Q: The target is a DNA polymerase beta-like N-terminal domain-containing protein from Chloroflexota: MSRNAEIAAQFDEIADRLLLLGEGWFKVRAYRRAAEVIRTASEDVATLAAEGRLKTLPGVGDAIAQKISDYLATGHIPLLDRLRAQTSDDELALLRAGLAPAQVREVREKVGVTAPEALQAVLAQGKAALSEKTLAALRQALASNVGDGTPPV

The starting minibinder is: MSEEEKARIFREIMKDAEKLLEELKRRGYDEGDEEAKALYEELAEKFFSIYMKYADKYEDDGV

Modelled complex:
């Protein structure tokens, strides 16, 4: 993965985890915009950073530019580290599998587990206290992951 | 005016803008008729542009 693609993925993950936490639409969209701008930039963002030109990218101000520089220097964005401490990889996977943020929160709060194997066991027992829309979305997400026994790519 | 108060005002204004957009979505203006959808999307993008103009200075994490 190119460095542009790596950093864009970091910003998409920030946006996803902000959604999971119920953050506002504008902040989430700012990180989505930054990810797309970085992914599609014609120049390597490492070159832009070295030349002090990160802020020439649309939607990249001081704070976003600092986050890019932090990643390039350390391999980490401190905000993402904090968001990873507040949200689980299992929740992120459910969101990315198509559940709305409110549905992911519903699963976490009413079932108490978000790991795919645990969720499949709860669904097989018929004991999930989930709304019909959330049940349908969850069944679809889990079926896609295990439907043919092949790991998703 | 203090920078803290300016940041509070920024957050209040943008939160109200978000509530307006959410209400317009609840009324269905973000779908259905093509002209209504286009107007909704233009408004949302203009609000976002305003947000981006000031967020670097006033949002909690600098965005």
């Amino acid at each position: 993965m190119s460095r542009n693609a790596e950093i864009a993925a970091q910003f998409d993950e920030i946006a996803d985890r902000l959604l999971l936490l119920g953050e506002g639409w504008f902040k989430v969209r700012a990180y989505r915009r930054a990810a797309e701008v970085i992914r599609t930039a014609s120049e390597d963002v490492a070159t832009l950073a070295a030349e002090g030109r990160l802020k020439t990218l649309p939607g990249v101000g001081d704070a976003i530019a600092q986050k890019i520089s932090d990643y390039l220097a350390t391999g980490h964005i401190p905000l993402l580290d904090r968001l990873r401490a507040q949200t689980s990889d299992d929740e992120l996977a459910l969101l990315r599998a198509g559940l709305a943020p409110a549905q992911v929160r519903e699963v976490r709060e009413k079932v108490g587990v978000t790991a795919p194997e645990a969720l499949q066991a709860v669904l097989a027992q018929g004991k999930a206290a989930l709304s019909e829309k959330t049940l349908a979305a969850l069944r679809q997400a889990l079926a896609s992951n295990v439907g043919d026994g092949t790991p998703p790519v | 005016m203090s920078e803290e108060e300016k940041a509070r005002i920024f957050r209040e204004i943008m939160k109200d803008a978000e509530k307006l957009l959410e209400e317009l979505k609840r009324r269905g203006y973000d779908e259905g008729d093509e002209e209504a959808k286009a107007l909704y999307e233009e408004l949302a993008e203009k609000f976002f542009s305003i947000y981006m103009k000031y967020a670097d200075k006033y949002e909690d994490d600098g965005v």

A: All structures and binding effects here are computed predictions, and confirming them would take experiments.

Q: The first candidate is p.Glu18Asp/p.Ala44Ser/p.Phe47Leu. Glu18, in the binder's first helix, touches target Gly24, Trp25 and Phe26 and hydrogen-bonds to the Trp25 backbone. In its second helix, Ala44 grazes both target rings and Phe47 meets Phe26. What happens?

A: It ranks better and becomes the reference, the design that further replacements build on. Asp18 keeps the hydrogen bond, Ser44 settles against target Trp25, and Leu47 still meets Phe26. The fit around these rings may be closer, though no single replacement can take the credit.

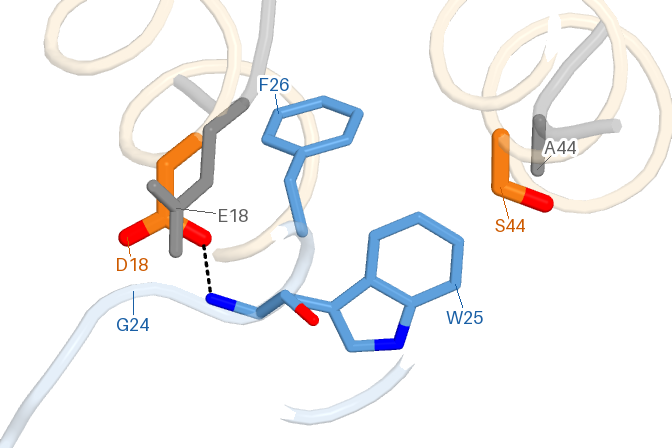
Binder p.Glu18Asp/p.Ala44Ser beside target Gly24, Trp25 and Phe26, with old side chains gray, new ones orange and target residues blue. The close-ups each come from a single predicted structure, whose polar contacts are dashed; the discussion ignores those that don't recur across predictions.

Q: What about p.Ala17Gln/p.Phe48Asn? First-helix Ala17 touches target Phe26, while second-helix Phe48 lies against target Trp25, Phe26, Arg29, Ala30 and Arg33.

A: This ranks far worse. Gln17 still reaches target Phe26, but Asn48 only skims the surface. A small polar amide probably cannot replace a broad ring against aromatic groups and arginine stems.

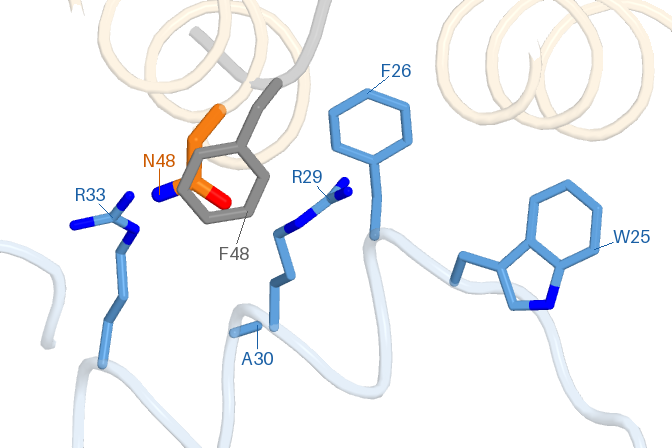
Binder p.Phe48Asn with target Trp25, Phe26, Arg29, Ala30 and Arg33.

Q: In p.Met14Ile/p.Gly62Ser, first-helix Met14 starts out just brushing target Phe26, and Gly62, in the binder's tail loop, hardly reaches target Ala63.

A: The pair ranks better and is carried forward. Ile14 rests against target Phe26, plausibly improving nonpolar cover of the ring. Ser62 makes only faint contact, but the tail rearranges to reach target Leu79, which may also help.

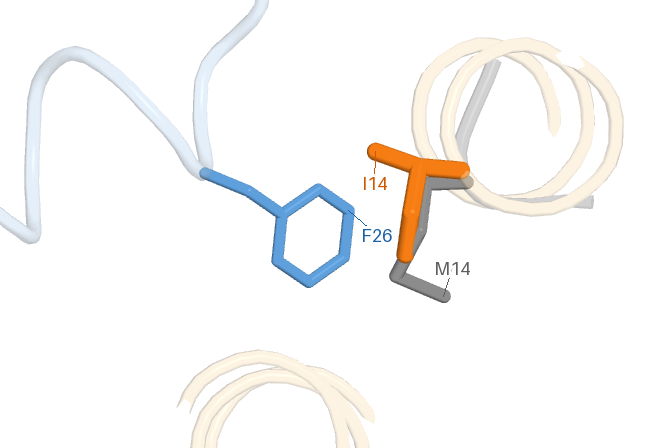
Binder p.Met14Ile next to target Phe26.

Q: How does p.Asp18Glu/p.Glu59Met/p.Val63Pro fare? Binder Asp18 touches target Gly24 and bonds to the Trp25 backbone. In the tail, Glu59 meets target Lys27, and Val63 meets target Leu79 and Leu83.

A: It ranks far worse. The binder shifts, Met59 finds no stable partner, and Pro63 moves to target Ala30, Tyr31 and Ile64. Glu18 bonds to the target backbone, but binder Asp56 loses its hydrogen bond to target Asp62, a possible cost of the shift.

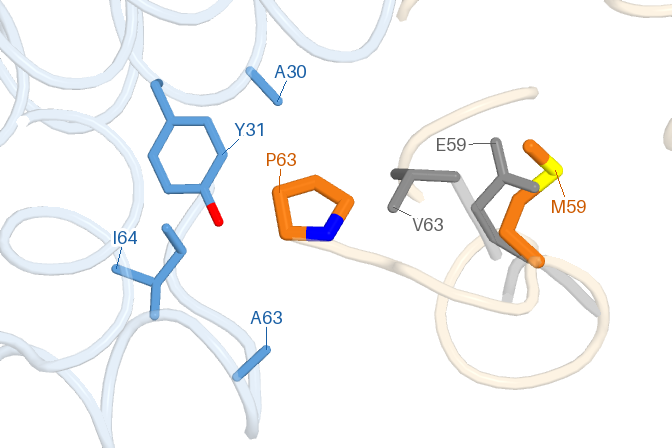
Binder p.Glu59Met/p.Val63Pro near target Ala30, Tyr31 and Ile64, with the old binder overlaid on the new pose.

Q: And p.Glu59Met/p.Val63Pro alone, changing those same tail contacts with target Lys27, Leu79 and Leu83?

A: That ranks worse, though by less. Met59 again lacks a partner, Pro63 again relocates, and binder Asp61 lets go of target Leu79 and Arg82, so lost tail contacts may be responsible. The two candidates differ only at binder position 18, suggesting that Asp suits it better than the longer Glu here.

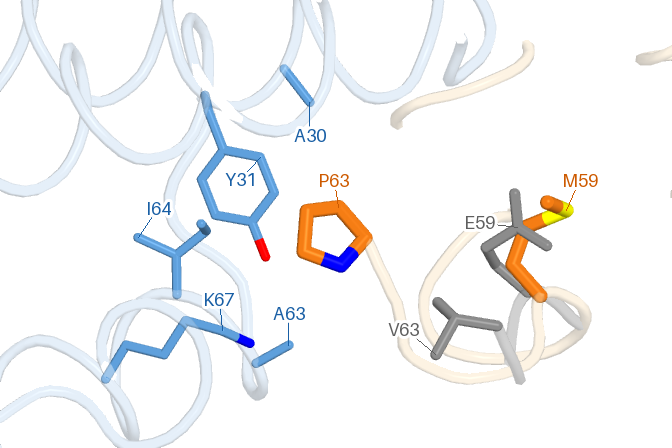
Binder p.Glu59Met/p.Val63Pro near target Ala30, Tyr31 and Ile64, with the earlier binder superimposed on the new pose.

Q: Next is p.Phe48Tyr/p.Tyr51Phe/p.Asp61Asn. Binder Phe48 covers the target patch from Trp25 to Arg33, and second-helix Tyr51 touches target Phe26. Tail residue Asp61 forms a salt bridge with target Lys67 and contacts Leu79 and Arg82.

A: The candidate ranks far worse. Both new rings make contact, but the pose moves and binder Ala17, Leu21 and Leu47 leave target Phe26. Neutral Asn61 holds nothing steadily. Either the disturbed packing or the lost charge could account for it.

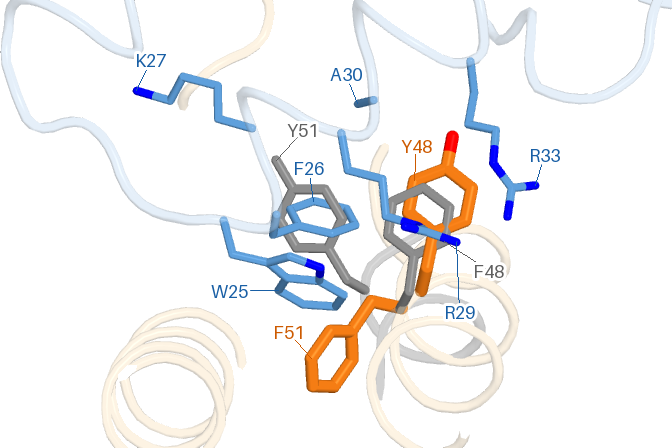
Binder p.Phe48Tyr/p.Tyr51Phe with target Trp25, Phe26, Lys27, Arg29 and Arg33.

Q: What does p.Met52Phe/p.Glu59Val do? Second-helix Met52 lies on target Ala30 and Gly59, and binder Glu59 on target Lys27.

A: It ranks far worse. Phe52 keeps target Gly59 but loses Ala30, and Val59 scarcely reaches Lys27. Flexible methionine may fit this spot more easily than a rigid ring, and valine offers the lysine no opposite charge.

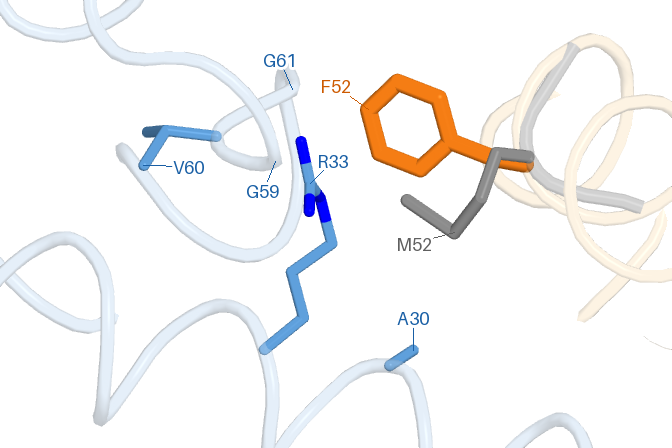
Binder p.Met52Phe near target Ala30, Arg33 and Gly59.

Q: Consider p.Ser44Asn/p.Phe48Tyr. Both old binder residues touch target Trp25, and Phe48 also meets Arg29, Ala30 and Arg33.

A: The result ranks far worse. Neither new residue sits against target Trp25, and binder Leu21 loses it too. Tyr48 meets target Phe26, Arg29 and Ala30. The added hydroxyl or the larger Asn44 may disrupt the fit around the tryptophan.

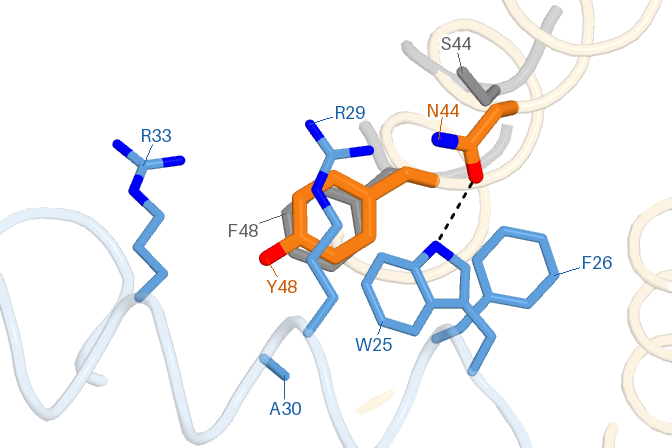
Binder p.Ser44Asn/p.Phe48Tyr with target Trp25, Phe26, Arg29, Ala30 and Arg33.

Q: And p.Ile14Leu/p.Leu21Tyr/p.Phe48Val? Binder Ile14 touches target Phe26, first-helix Leu21 touches both Trp25 and Phe26, and Phe48 spans its usual patch.

A: This one ranks far worse, with no reliable placement from which to read contacts. Shrinking binder residue 48 while enlarging 21 may spoil the surface that receives the target's rings.

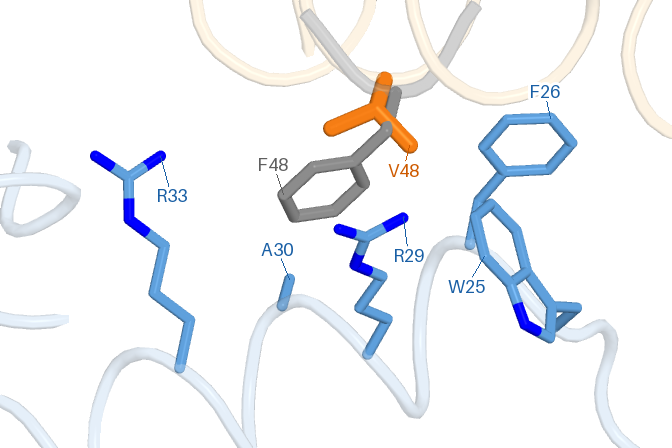
Binder p.Phe48Val, laid onto the earlier pose, beside target Trp25, Phe26, Arg29, Ala30 and Arg33.

Q: Now take p.Ile14Phe/p.Glu22Ala/p.Val63Pro. Binder Ile14 meets target Phe26, first-helix Glu22 has no lasting contact, and Val63 lies on target Leu79 and Leu83.

A: It ranks better and is the new reference. Phe14 rests on target Phe26, while Ala22 stays clear of the target. Pro63 now nestles against target Leu21, Glu23, Leu83 and Gln86, and binder Asp60 and Ser62 engage target Lys27. Aromatic packing and a better-seated tail could both contribute. Pro63 sits elsewhere in the candidates carrying Met59, so its value probably depends on context.

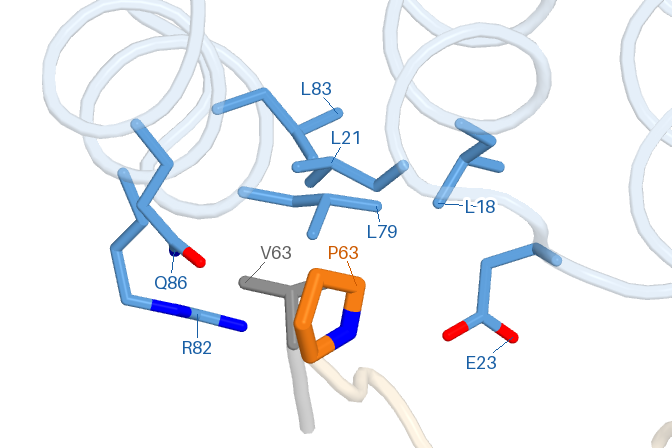
Binder p.Val63Pro among target Leu21, Glu23, Leu79, Leu83 and Gln86.

Q: How about p.Phe14Tyr/p.Asp18Glu/p.Asp56Ser? Binder Phe14 and Asp18 touch target Phe26, with Asp18 also bonded to the Trp25 backbone. Second-helix Asp56 hydrogen-bonds to the backbone of target Asp62 and Ala63.

A: That combination ranks far worse. Tyr14 keeps its contact and Glu18 its hydrogen bond, but Ser56 disengages. Serine is probably too short to replace a carboxylate at that stretch of backbone, though the other replacements may share the blame.

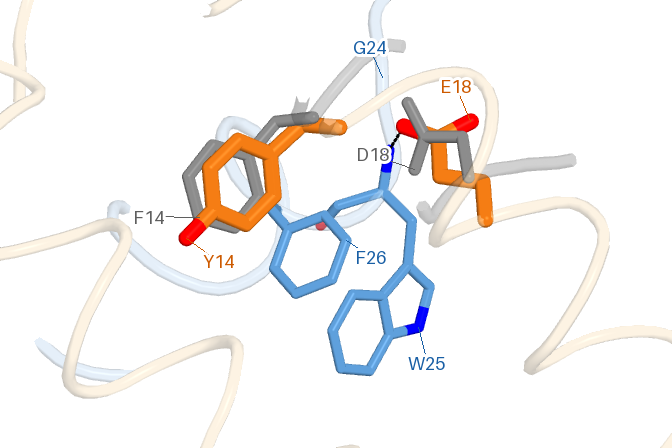
Binder p.Phe14Tyr/p.Asp18Glu beside target Gly24, Trp25 and Phe26.

Q: In p.Phe48Leu/p.Asp56Glu/p.Ser62Met, the binder's Phe48 starts on target Trp25, Phe26, Arg29, Ala30 and Arg33, its Asp56 on the backbone of target Asp62 and Ala63, and its Ser62 hydrogen-bonded to target Lys27.

A: Together they rank far worse. Glu56 preserves the backbone bonds, but Leu48 retains only target Trp25 and Arg29, and Met62 trades Lys27 for target Leu18 and Leu79. Reduced coverage at binder position 48 and lost polar tail contacts are plausible causes.

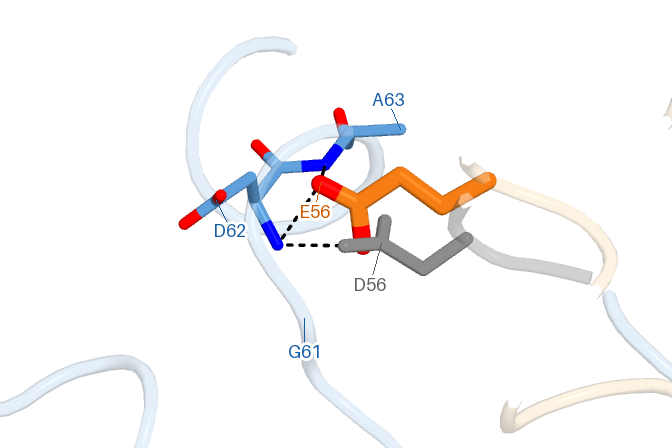
Binder p.Asp56Glu with target Gly61, Asp62 and Ala63.

Q: What of p.Tyr40Phe/p.Phe48Glu? Second-helix Tyr40 only grazes target Trp25, while binder Phe48 reaches both target rings, Ala30 and the two arginines.

A: It ranks far worse. Phe40 has no steady contact. Glu48 touches target Phe26 and forms a salt bridge with Arg29, but that apparently does not make up for the ring's wider packing.

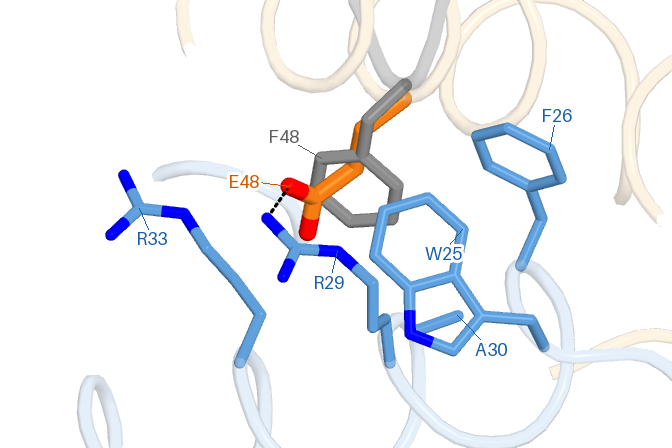
Binder p.Phe48Glu with target Trp25, Phe26, Arg29, Ala30 and Arg33.

Q: And p.Ala17Lys/p.Leu21Ile? Both old binder residues touch target Phe26, and Leu21 also meets Trp25.

A: The pair ranks worse. Both new residues keep those partners, so local contacts do not explain it. Farther away, binder Met52 leaves target Gly59 and binder Asp56 loses its bond to target Asp62, perhaps because the binder seats differently.

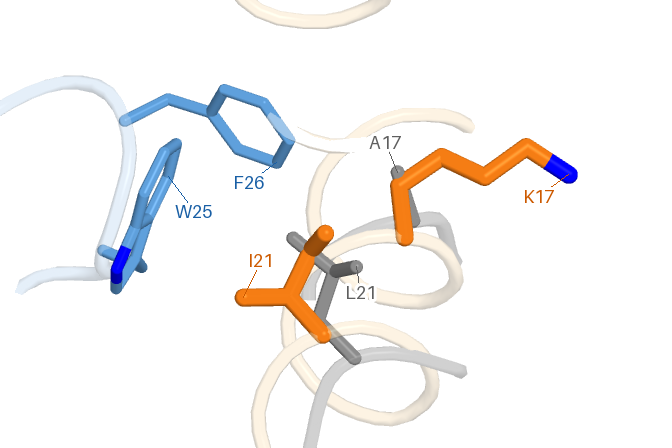
Binder p.Ala17Lys/p.Leu21Ile beside target Trp25 and Phe26.

Q: Then there is p.Phe14Leu/p.Asp18Ser/p.Pro63Leu. Binder Phe14 meets target Phe26, Asp18 bonds to the target's Trp25 backbone, and Pro63 touches target Leu21, Glu23, Leu83 and Gln86.

A: This candidate ranks far worse. Leu14 still meets target Phe26 and Leu63 keeps most of its partners, but Ser18 loses the backbone bond. That loss, along with the tail's reduced contact with target Lys27, may explain the drop.

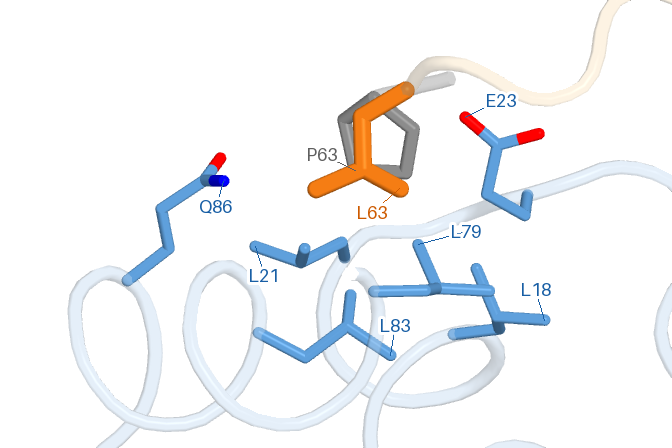
Binder p.Pro63Leu among target Leu21, Glu23, Leu83 and Gln86.

Q: What happens with p.Leu21Met/p.Phe48Ala/p.Asp61Glu? Binder Leu21 and Phe48 both lie against target Trp25 and Phe26, and binder Asp61 links to target Lys67 and Arg82.

A: It ranks far worse, and the prediction cannot place the binder with confidence. Cutting the ring down to a methyl group is the likeliest cause, since the other replacements are milder, but it is not isolated.

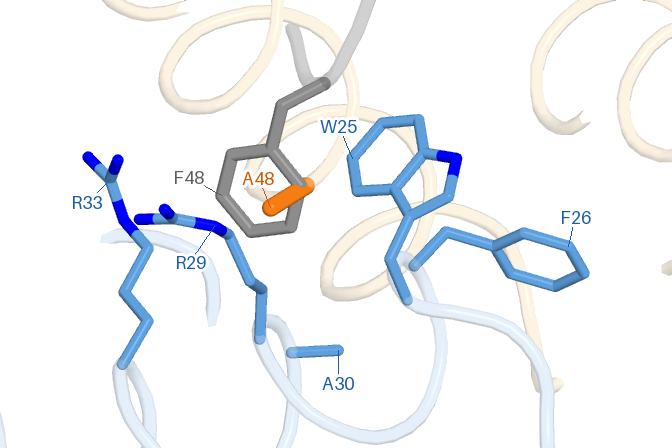
Binder p.Phe48Ala with target Trp25, Phe26, Arg29, Ala30 and Arg33.

Q: And p.Leu21Phe/p.Leu47Val/p.Asp56Ser? Binder Leu21 touches both target rings, Leu47 touches target Phe26, and Asp56 holds the backbone of target Asp62 and Ala63.

A: These rank far worse. Phe21 and Val47 retain their partners, while Ser56 again loses contact. The repeat suggests that the backbone bonds matter, even though they put binder Asp56 near the like charge of target Asp62.

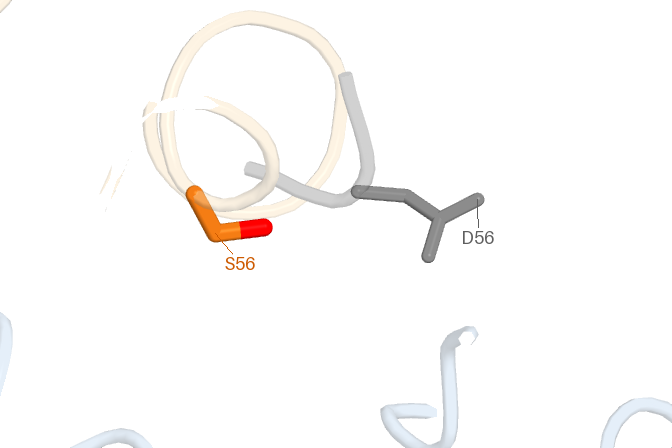
Binder p.Asp56Ser, with the old binder overlaid on the new pose and no target residue close enough to draw.

Q: Which design is best overall?

A: The one carrying p.Met14Phe/p.Glu18Asp/p.Glu22Ala/p.Ala44Ser/p.Phe47Leu/p.Gly62Ser/p.Val63Pro. It ranks far better than the start and has a confidently predicted interface: MSEEEKARIFREIFKDADKLLAELKRRGYDEGDEEAKALYEELSEKLFSIYMKYADKYEDDSP

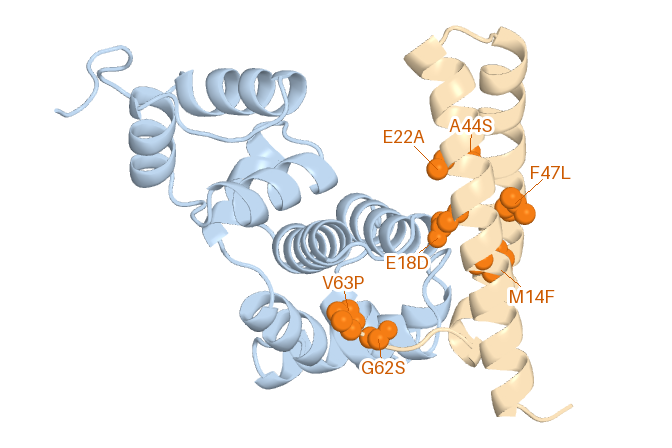
The whole final complex, with the target pale blue, the binder pale orange and side chains that differ from the start as orange spheres.

Q: What does this target want from a binder?

A: The predictions favor a close-fitting, mostly nonpolar cradle for target Trp25 and Phe26, built from binder Phe14, Ala17, Leu21, Leu47, Phe48 and Tyr51, with small Ser44 at the edge and flexible Met52 against target Ala30. Phe48 looks central: every candidate replacing it ranks far worse, although always with other replacements alongside.

They also favor carboxylates that reach the target's backbone, with binder Asp18 at target Trp25 and binder Asp56 at target Asp62 and Ala63. In the binder's tail, Glu59, Asp60 and Ser62 suit target Lys27, Asp61 suits target Lys67 and Arg82, and Pro63 fits between target Leu21 and Leu83.

On these predictions, avoid smaller or more polar residues at binder position 48, serine at 18 or 56, and removing the tail's negative charges.